The target was large ribosomal subunit protein uL29, with the sequence: MTVLHVQEIRDMTPAEREAELDDLKTELLNARAVQAAGGAPENPGRIKELRKAIARIKTIQGEEGDLQENE

The starting antibody Fv, its heavy (HC) and light (LC) variable domains each numbered sequentially, was: VH: EVQLVESGGGLVQPGGSLRLSCAASGFTLSFRYIHWVRQAPGKGLEWVAVVRLSRGTINYADSVKGRFTISADTSKNTAYLQMNSLRAEDTAVYYCSRGIPLSPFALAYWGQGTLVTVSS VL: DIQMTQSPSSLSASVGDRVTITCRASQDISDSLAWYQQKPGKAPKLLIYSAYSLQSGVPSRFSGSRSGTDFTLTISSLQPEDFATYYCQQSDDDSLPTTFGQGTKVEIK

The predicted pose of the binder on its target:
Amino acid sequence: MTVLHVQEIRDMTPAEREAELDDLKTELLNARAVQAAGGAPENPGRIKELRKAIARIKTIQGEEGDLQENE
Amino acid sequence: EVQLVESGGGLVQPGGSLRLSCAASGFTLSFRYIHWVRQAPGKGLEWVAVVRLSRGTINYADSVKGRFTISADTSKNTAYLQMNSLRAEDTAVYYCSRGIPLSPFALAYWGQGTLVTVSS
Amino acid sequence: DIQMTQSPSSLSASVGDRVTITCRASQDISDSLAWYQQKPGKAPKLLIYSAYSLQSGVPSRFSGSRSGTDFTLTISSLQPEDFATYYCQQSDDDSLPTTFGQGTKVEIK
């Protein structure tokens, strides 16, 4: 299941992409914290899908120039 | 912070109409599934409808199909539930809700609810 | 439509008790099950998603498990704030409508 399609991410403003990225990072941190604390088993496929979604947003942020370096 | 705020509930006669609003803040509504879930007084939860504008996705429960219309307005970051031909069994608290990214039907965010009473 | 059958419909327990609530799906739903807590006059609160995963901010005394189409919510040591009604939900976005169990009321003994 794809969390965000590429076209959805491209349709976002830079601020919207950053907000979605923060939301996904928060979910990833929660999943890792539960796993590390010895809580309920975490689905390995979920962590992989979170990483893929995060990577996809970061790639498009770079392509769209959202977070330009100071040059 | 993610927030959802329902409004538009009230007292209405059978056969009447009402439009509920779900104002979203802290995220862009059009890129998420937004659900309506209702709860009749003293009863359990019943899913009603879902919309995701960015994908053109709309679905309804059979109990409301043909009578209710879900929609959203990107410029206002607001979802709507237009309820027509209302019946007594539609009496409920109506919640709008949003899921988590990888489990969009696992409803992590809820508004406070708005009461709809259908009575003579 | 997928039916979600919770048991028991209500139970009485004391602070410190281990509480288990069961939910059975009428067909295979994989791990697509969520658990909610609801207190009177409040919106439901998500506890567990994907059968096992603890939602952010939920105490570790809550846990979920699955055996086939039977799902269990466990509260390892009941606290005063845990007296509430609990619902399971078939949460697969490919299996519409998404459906809830009828609820389990956990009451003070």
């Amino acid at each position: 299941m794809t969390v965000l399609h590429v076209q959805e991410i491209r349709d976002m403003t830079p601020a919207e992409r950053e907000a979605e990225l923060d939301d996904l990072k928060t979910e990833l941190l929660n999943a890792r914290a539960v796993q590390a604390a010895g809580g309920a088993p975490e689905n390995p496929g979920r962590i992989k899908e979170l990483r893929k979604a995060i990577a996809r947003i970061k790639t498009i942020q770079g392509e769209e120039g959202d977070l330009q370096e100071n040059e | 912070e993610v927030q959802l705020v329902e409004s538009g509930g009230g007292l209405v006669q059978p056969g009447g109409s009402l439009r509920l609003s779900c104002a979203a803040s802290g995220f862009t509504l059009s890129f998420r599934y937004i659900h309506w879930v209702r709860q009749a007084p003293g009863k359990g939860l019943e899913w009603v409808a879902v919309v995701r504008l960015s994908r053109g996705t709309i679905n309804y429960a059979d109990s409301v199909k043909g009578r209710f219309t879900i929609s959203a307005d990107t410029s206002k970051n607001t979802a709507y539930l237009q309820m027509n031909s209302l019946r007594a069994e539609d009496t409920a608290v109506y919640y709008c809700s949003r899921g988590i990214p990888l489990s969009p039907f696992a409803l992590a965010y809820w508004g406070q609810g708005t009461l709809v009473t259908v009575s003579s | 439509d997928i039916q979600m059958t919770q048991s028991p419909s209500s139970l009485s327990a004391s602070v410190g008790d281990r509480v288990t609530i069961t939910c059975r799906a009428s067909q295979d739903i994989s791990d697509s099950l969520a658990w909610y807590q609801q207190k009177p006059g409040k919106a439901p609160k998500l506890l567990i998603y994907s059968a096992y995963s603890l939602q952010s901010g939920v105490p570790s005394r809550f846990s979920g498990s699955r055996s086939g189409t039977d799902f269990t919510l466990t509260i390892s040591s009941l606290q005063p704030e845990d007296f509430a009604t609990y619902y399971c939900q078939q949460s697969d976005d490919d299996s519409l409508p998404t459906t809830f169990g009828q609820g389990t009321k956990v009451e003070i003994k």

All structures were computed, and each reported effect came from a predicted interface rather than a measurement.

## Step 1: LC Y52I/L54S

With LC Y52I/L54S in CDR-L2, predicted affinity was neither raised nor lowered, and the starting sequence remained the working design. LC Y52 had only grazed target A40 and P41, and isoleucine still brushed A40. LC L54 had hydrogen-bonded through its backbone to target N30, whereas serine merely skimmed V34. Neither original side chain appeared essential.

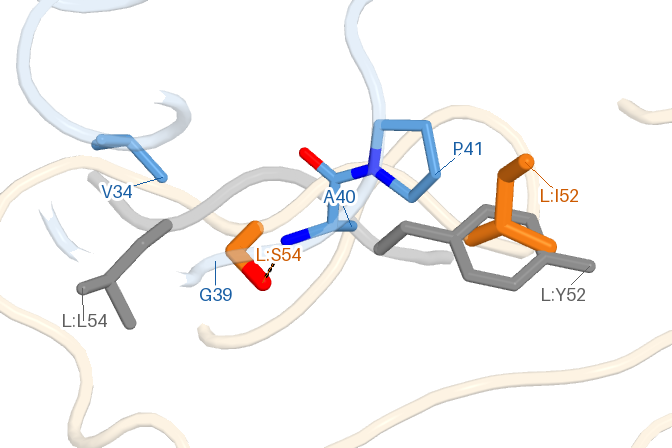
LC Y52I/L54S near target V34, A40 and P41, with old side chains gray, new ones orange and target residues blue. Dashes in these pictures mark polar contacts in a single prediction; the text counts only contacts that most of the models share.

## Step 2: HC S54I/R55V

When the binder carried HC S54I/R55V, its predicted affinity fell sharply. In CDR-H2, S54 had hydrogen-bonded to target E8, while R55 had formed a salt bridge with E8 and hydrogen bonds to H5 and the backbone of T2 and V3. The variant could not be placed reliably on the target, plausibly because aliphatic side chains cannot sustain this polar network.

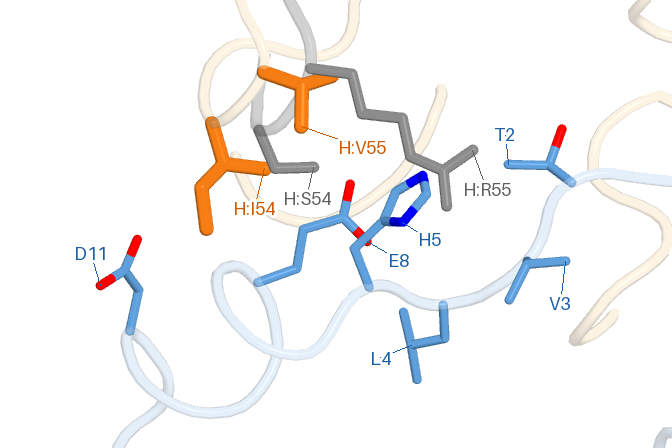
HC S54I/R55V beside target T2, V3, H5 and E8.

## Step 3: HC T28L

According to the model, HC T28L likely diminished binding. This CDR-H1 threonine had both touched and hydrogen-bonded to target E16, and leucine, lacking a hydroxyl, kept only the packing. Elsewhere, LC S56 reached target N30, but HC I100 left E27 and LC S53 lost its bond to E42, so the cost may not have been purely local.

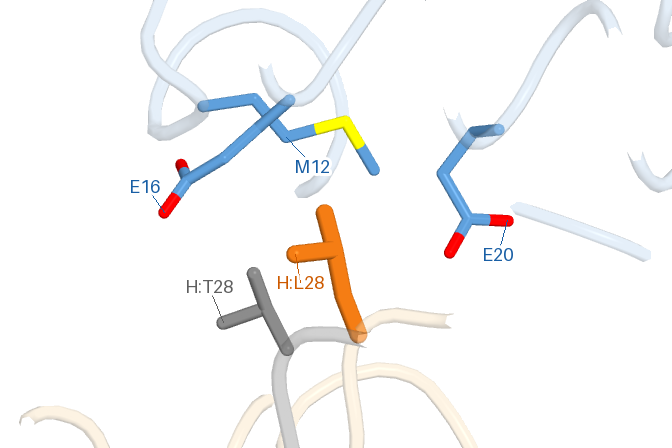
HC T28L near target M12, E16 and E20.

## Step 4: HC S54E with LC S50W

HC S54E with LC S50W weakened the predicted interaction, and the binding mode became uncertain. The serines had hydrogen-bonded to target E8 and R46, respectively. Glutamate may have been repelled by E8, or tryptophan may have crowded R46, but their effects could not be separated.

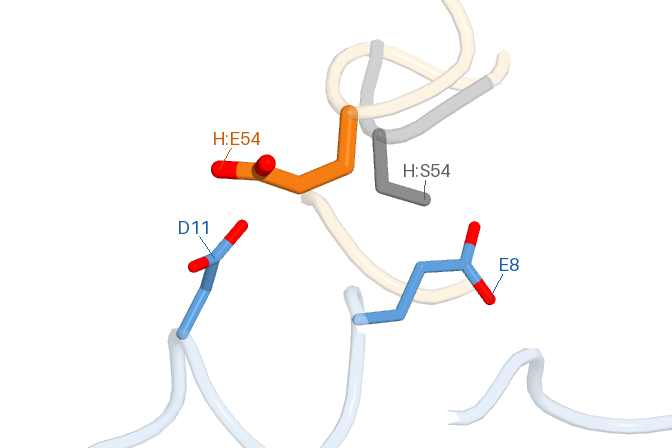
HC S54E near target E8 and D11.

## Step 5: HC R55S

A single substitution was made, HC R55S, and the predicted outcome was a decline. No dependable complex emerged. Serine is polar but short and uncharged, so arginine's value probably lay in its reach and charge, which let it pair with target E8 while bonding to the N-terminal backbone.

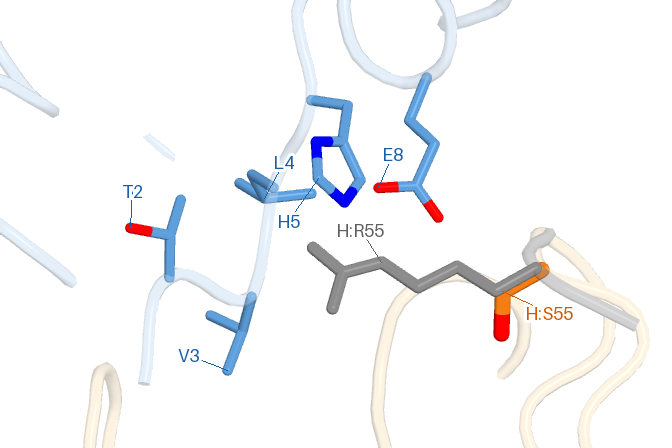
HC R55S beside target T2, V3, H5 and E8.

## Step 6: HC F31Y/R98K

In the case of HC F31Y/R98K, predicted binding suffered. F31 in CDR-H1 had rested against target E8, D11 and M12, and R98 in CDR-H3 had formed a salt bridge with target D23. Although ring and charge were preserved, the variant had no trustworthy placement, leaving unclear whether the added hydroxyl or the loss of the guanidinium group mattered.

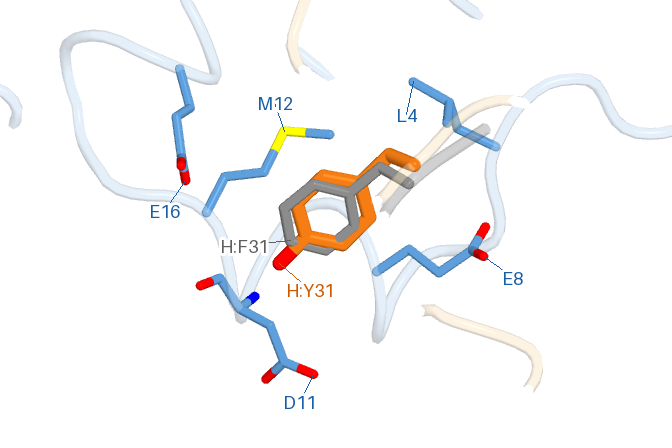
HC F31Y near target E8, D11 and M12.

## Step 7: HC R32K with LC Y52S

HC R32K with LC Y52S raised predicted affinity, and this variant became the working design. Lysine preserved the CDR-H1 salt bridges to target E20 and D23, while serine gave up the tyrosine's marginal contact. Target R46 gained hydrogen bonds from LC Y49 and the HC P101 backbone, although HC T28 lost its bond to target E16. The benefit may have come from this resettling, and neither substitution could be credited alone.

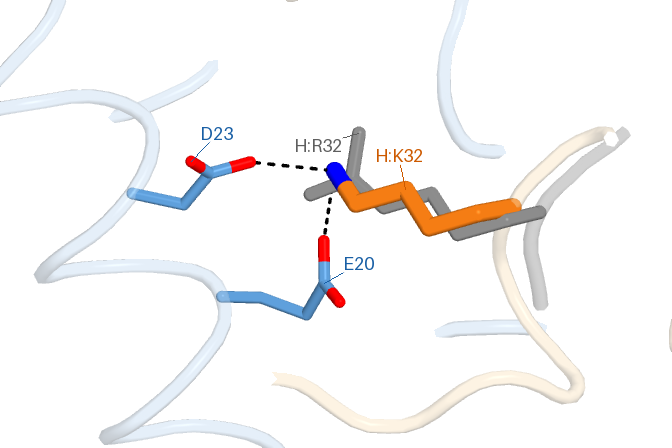
HC R32K facing target E20 and D23.

## Step 8: HC K32R/L102I

With HC K32R/L102I, predicted affinity held steady, and the working design was kept. Arginine again paired with target E20 and D23, suggesting that either cation served. In CDR-H3, L102 had lain against target V3, R46, E49 and L50, of which isoleucine retained R46 and L50. Hydrogen bonding to R46 shifted from HC P101 and S103 to LC S50 at no evident net cost.

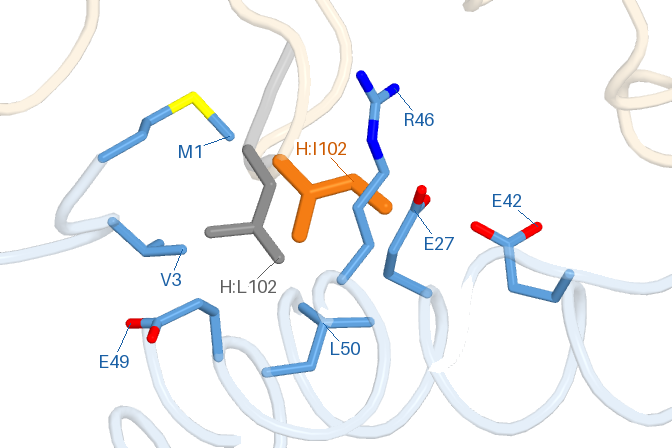
HC L102I among target V3, R46, E49 and L50.

## Step 9: HC R55E/L102D

The model indicated that HC R55E/L102D greatly diminished binding, and it found no convincing arrangement of the complex. Glutamate reversed the charge that had faced target E8, while aspartate replaced a hydrophobic side chain beside target V3, L50 and the acidic E49. Repulsion and the cost of burying a carboxylate were both plausible causes.

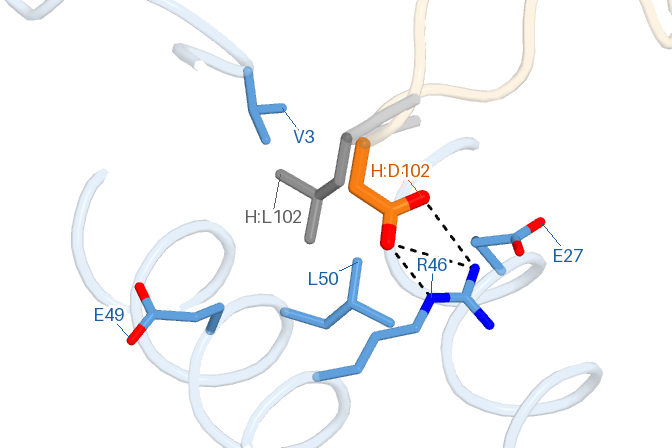
HC L102D among target V3, R46, E49 and L50.

## Step 10: HC F31K/R98S

HC F31K/R98S severely weakened the predicted interaction, leaving its geometry unresolved. Lysine removed the ring that had covered target E8 and M12, and serine could not replace the salt bridge to target D23. Adding a cation near one acidic patch apparently did not compensate for these losses.

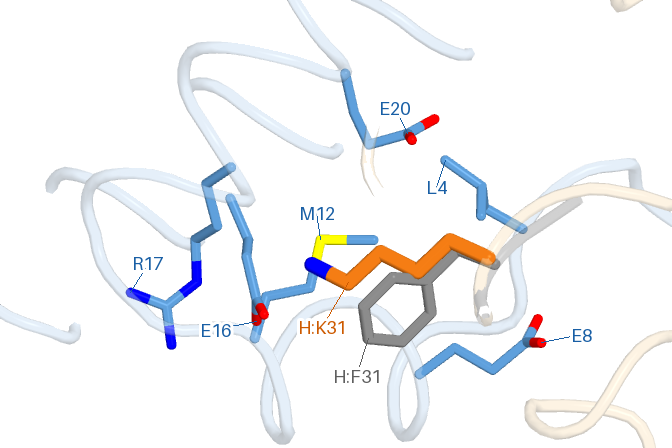
HC F31K near target E8, M12 and E16, with the variant laid onto the earlier design's pose.

## Step 11: HC S54G

The substitution HC S54G brought a predicted decline. Serine's hydrogen bond and packing with target E8 disappeared, and glycine made no lasting contact. Neighboring HC R52 and R55 also lost bonds to the backbone of target V3 and T2, respectively, while HC S30 gained one to E16. The serine may therefore have helped position CDR-H2 as well as engaging E8.

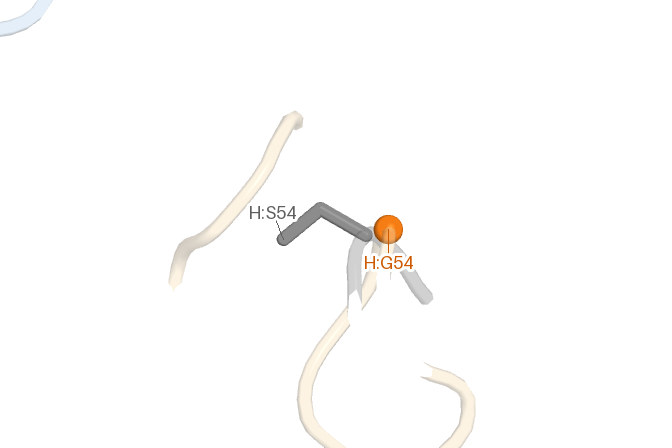
HC S54G, with the old binder laid onto the new pose and no target residue close enough to be drawn.

## Step 12: HC F31W with LC S50H

As for HC F31W with LC S50H, predicted binding improved, and both were carried into the working design. Phenylalanine had contacted target E8 and M12. Tryptophan extended this to D11 and E16 and hydrogen-bonded to E16, as its indole NH allows. LC S50 had by then no consistent partner, and histidine only brushed target R46. The contacts pointed toward tryptophan, although the pairing did not isolate it.

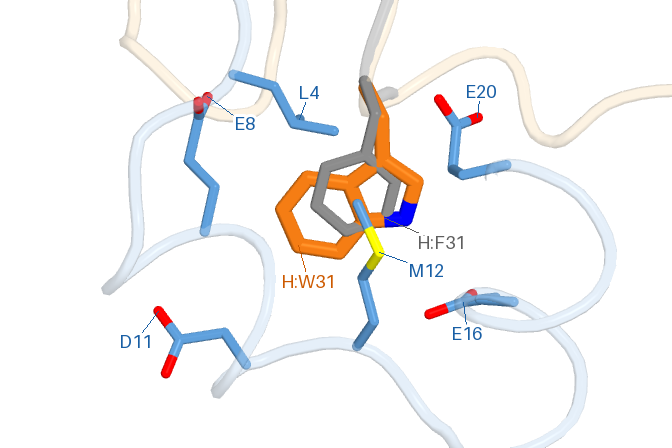
HC F31W against target E8, D11, M12 and E16.

## Step 13: HC R98N/I100W

With HC R98N/I100W, predicted affinity was greatly lowered. Asparagine lost the salt bridge to target D23, and tryptophan lay on target T26 and E27, whereas isoleucine had touched R46. HC P101 and S103 also lost their hydrogen bonds to R46. Both the missing charge and the added bulk could have unsettled CDR-H3.

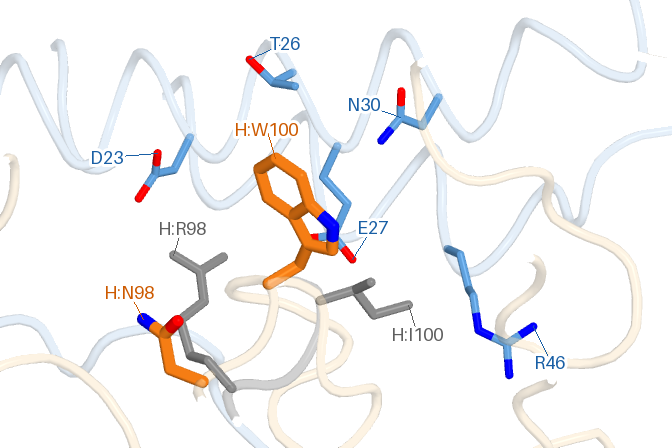
HC R98N/I100W near target D23, T26, E27 and R46.

## Step 14: HC S54M/P101V

When the binder carried HC S54M/P101V, predicted affinity dropped steeply. Methionine lost the hydrogen bond to target E8, and HC R52 and R55 again lost bonds to the N-terminal backbone, as with glycine. Valine kept proline's packing on target D23 and E27 and added L24, but its backbone bonded to E27 instead of R46. Disruption of CDR-H2, perhaps compounded by a less rigid CDR-H3, offered a reasonable explanation.

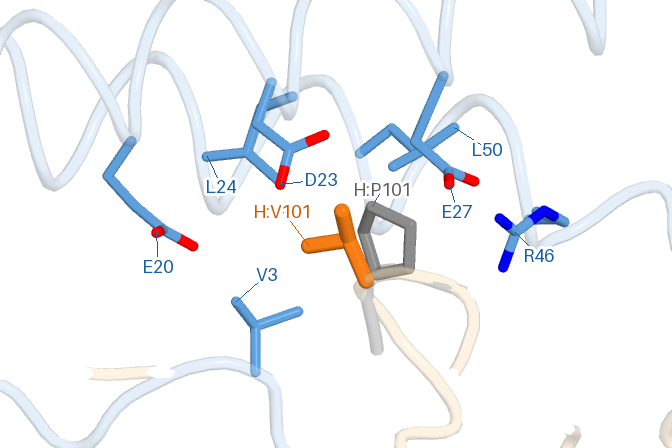
HC P101V near target D23, L24, E27 and R46.

## Step 15: HC W31V

By the model's account, HC W31V likely diminished binding by a wide margin. Valine touched target L4, E8 and M12 but gave up D11 and E16, including the hydrogen bond, and HC P101 lost contact with target D23 and R46. This isolated substitution suggested that hydrophobicity alone was insufficient and that the site rewarded the indole's breadth and hydrogen-bond donor.

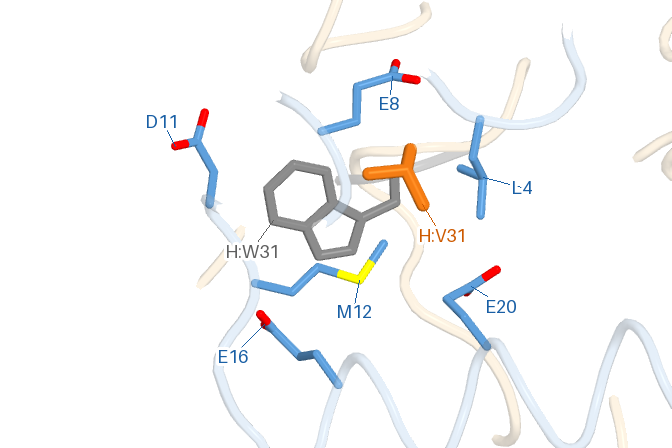
HC W31V near target L4, E8, M12 and E16.

## Step 16: LC S53F

LC S53F strengthened the predicted interaction and was adopted into the working design. Serine had sat at the fringe of target E42 and N43, whereas phenylalanine settled on the helical residues A31 and V34. Covering this nonpolar patch probably supplied the gain. Nearby contacts also shifted, with HC I100 moving from target R46 to E27, and HC P101 and LC Y49 losing their bonds to R46.

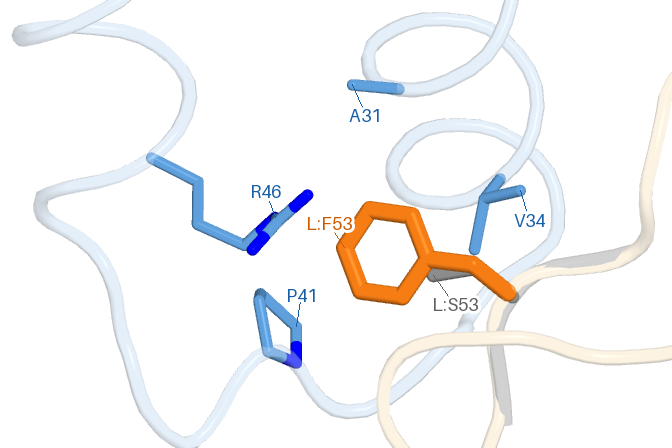
LC S53F near target A31 and V34, with the old binder laid onto the new pose.

## Step 17: HC S30R/W31F

The paired substitution HC S30R/W31F produced a large predicted decline. Arginine formed a salt bridge with target E16, where serine had made no regular contact, but phenylalanine lost tryptophan's bond to E16 and its packing on D11. The new ion pair seemingly could not replace the indole, though arginine may also have carried a cost of its own.

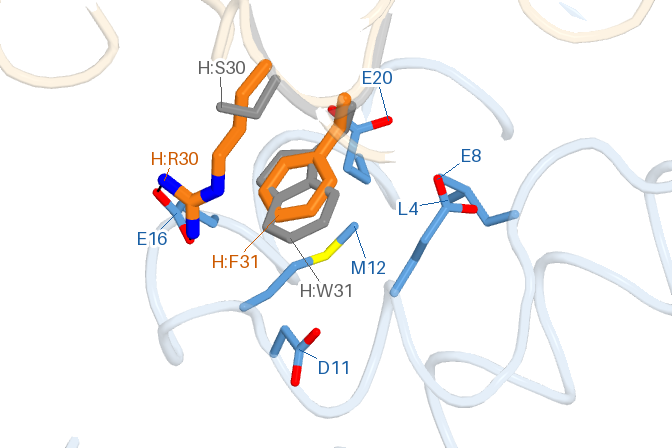
HC S30R/W31F near target E8, D11, M12 and E16.

## Step 18: HC I100L

With HC I100L, predicted binding suffered. Isoleucine had packed against target E27, which leucine scarcely reached, and HC L102 lost its backbone bond to E27 and its contact with V3. Because the side chains are isomers, the loss probably reflected shape, with isoleucine's β-branching better supporting the loop.

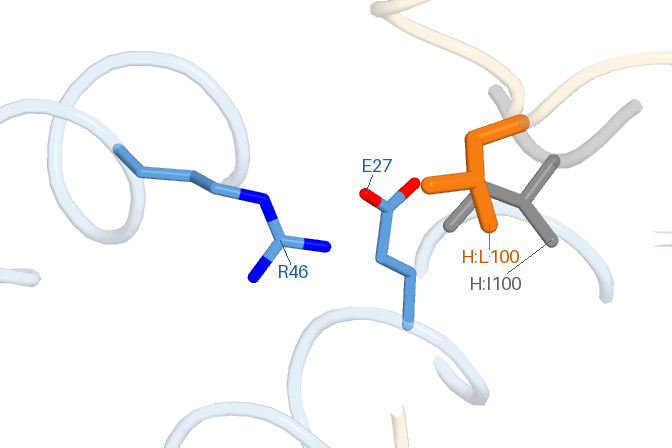
HC I100L near target E27 and R46.

## What the predictions favored

The best design overall came from step 16 and carried HC F31W/R32K and LC S50H/Y52S/S53F. Its interface was confidently modelled, and its predicted binding was far better than that of the starting design.

Its sequence was: VH: EVQLVESGGGLVQPGGSLRLSCAASGFTLSWKYIHWVRQAPGKGLEWVAVVRLSRGTINYADSVKGRFTISADTSKNTAYLQMNSLRAEDTAVYYCSRGIPLSPFALAYWGQGTLVTVSS VL: DIQMTQSPSSLSASVGDRVTITCRASQDISDSLAWYQQKPGKAPKLLIYHASFLQSGVPSRFSGSRSGTDFTLTISSLQPEDFATYYCQQSDDDSLPTTFGQGTKVEIK

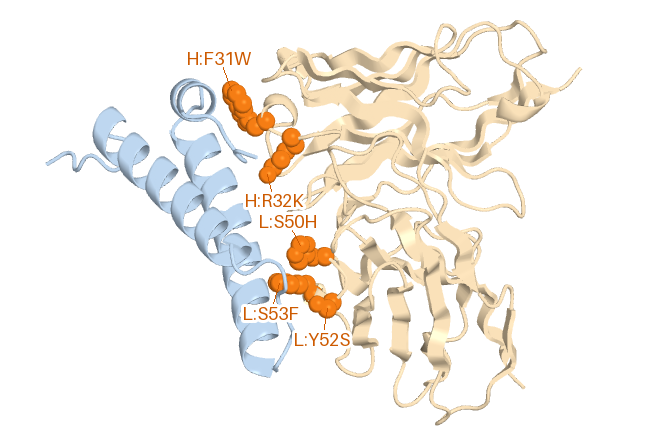
The final complex, with the target pale blue, the binder pale orange and side chains that differ from the start as orange spheres.

The predictions favored meeting the target's acidic surface with cations and hydrogen-bond donors: arginine at HC 52 and 55 and serine at HC 54 around E8, lysine or arginine at HC 32 for E20 and D23, and arginine at HC 98 for D23, although position 98 was never varied alone. Tryptophan was preferred at HC 31, spanning target E8, D11 and M12 and bonding to E16, which also favored threonine over leucine at HC 28.

Nonpolar packing completed the interface, with isoleucine at HC 100 and proline at HC 101 against the helix bearing target E27, leucine or isoleucine at HC 102 against R46 and L50, and phenylalanine at LC 53 over A31 and V34. LC 52 tolerated varied side chains. The predictions argued against acidic residues near target E8 or L50, nonpolar replacements in CDR-H2, a smaller side chain at HC 31 and loss of the charge at HC 98.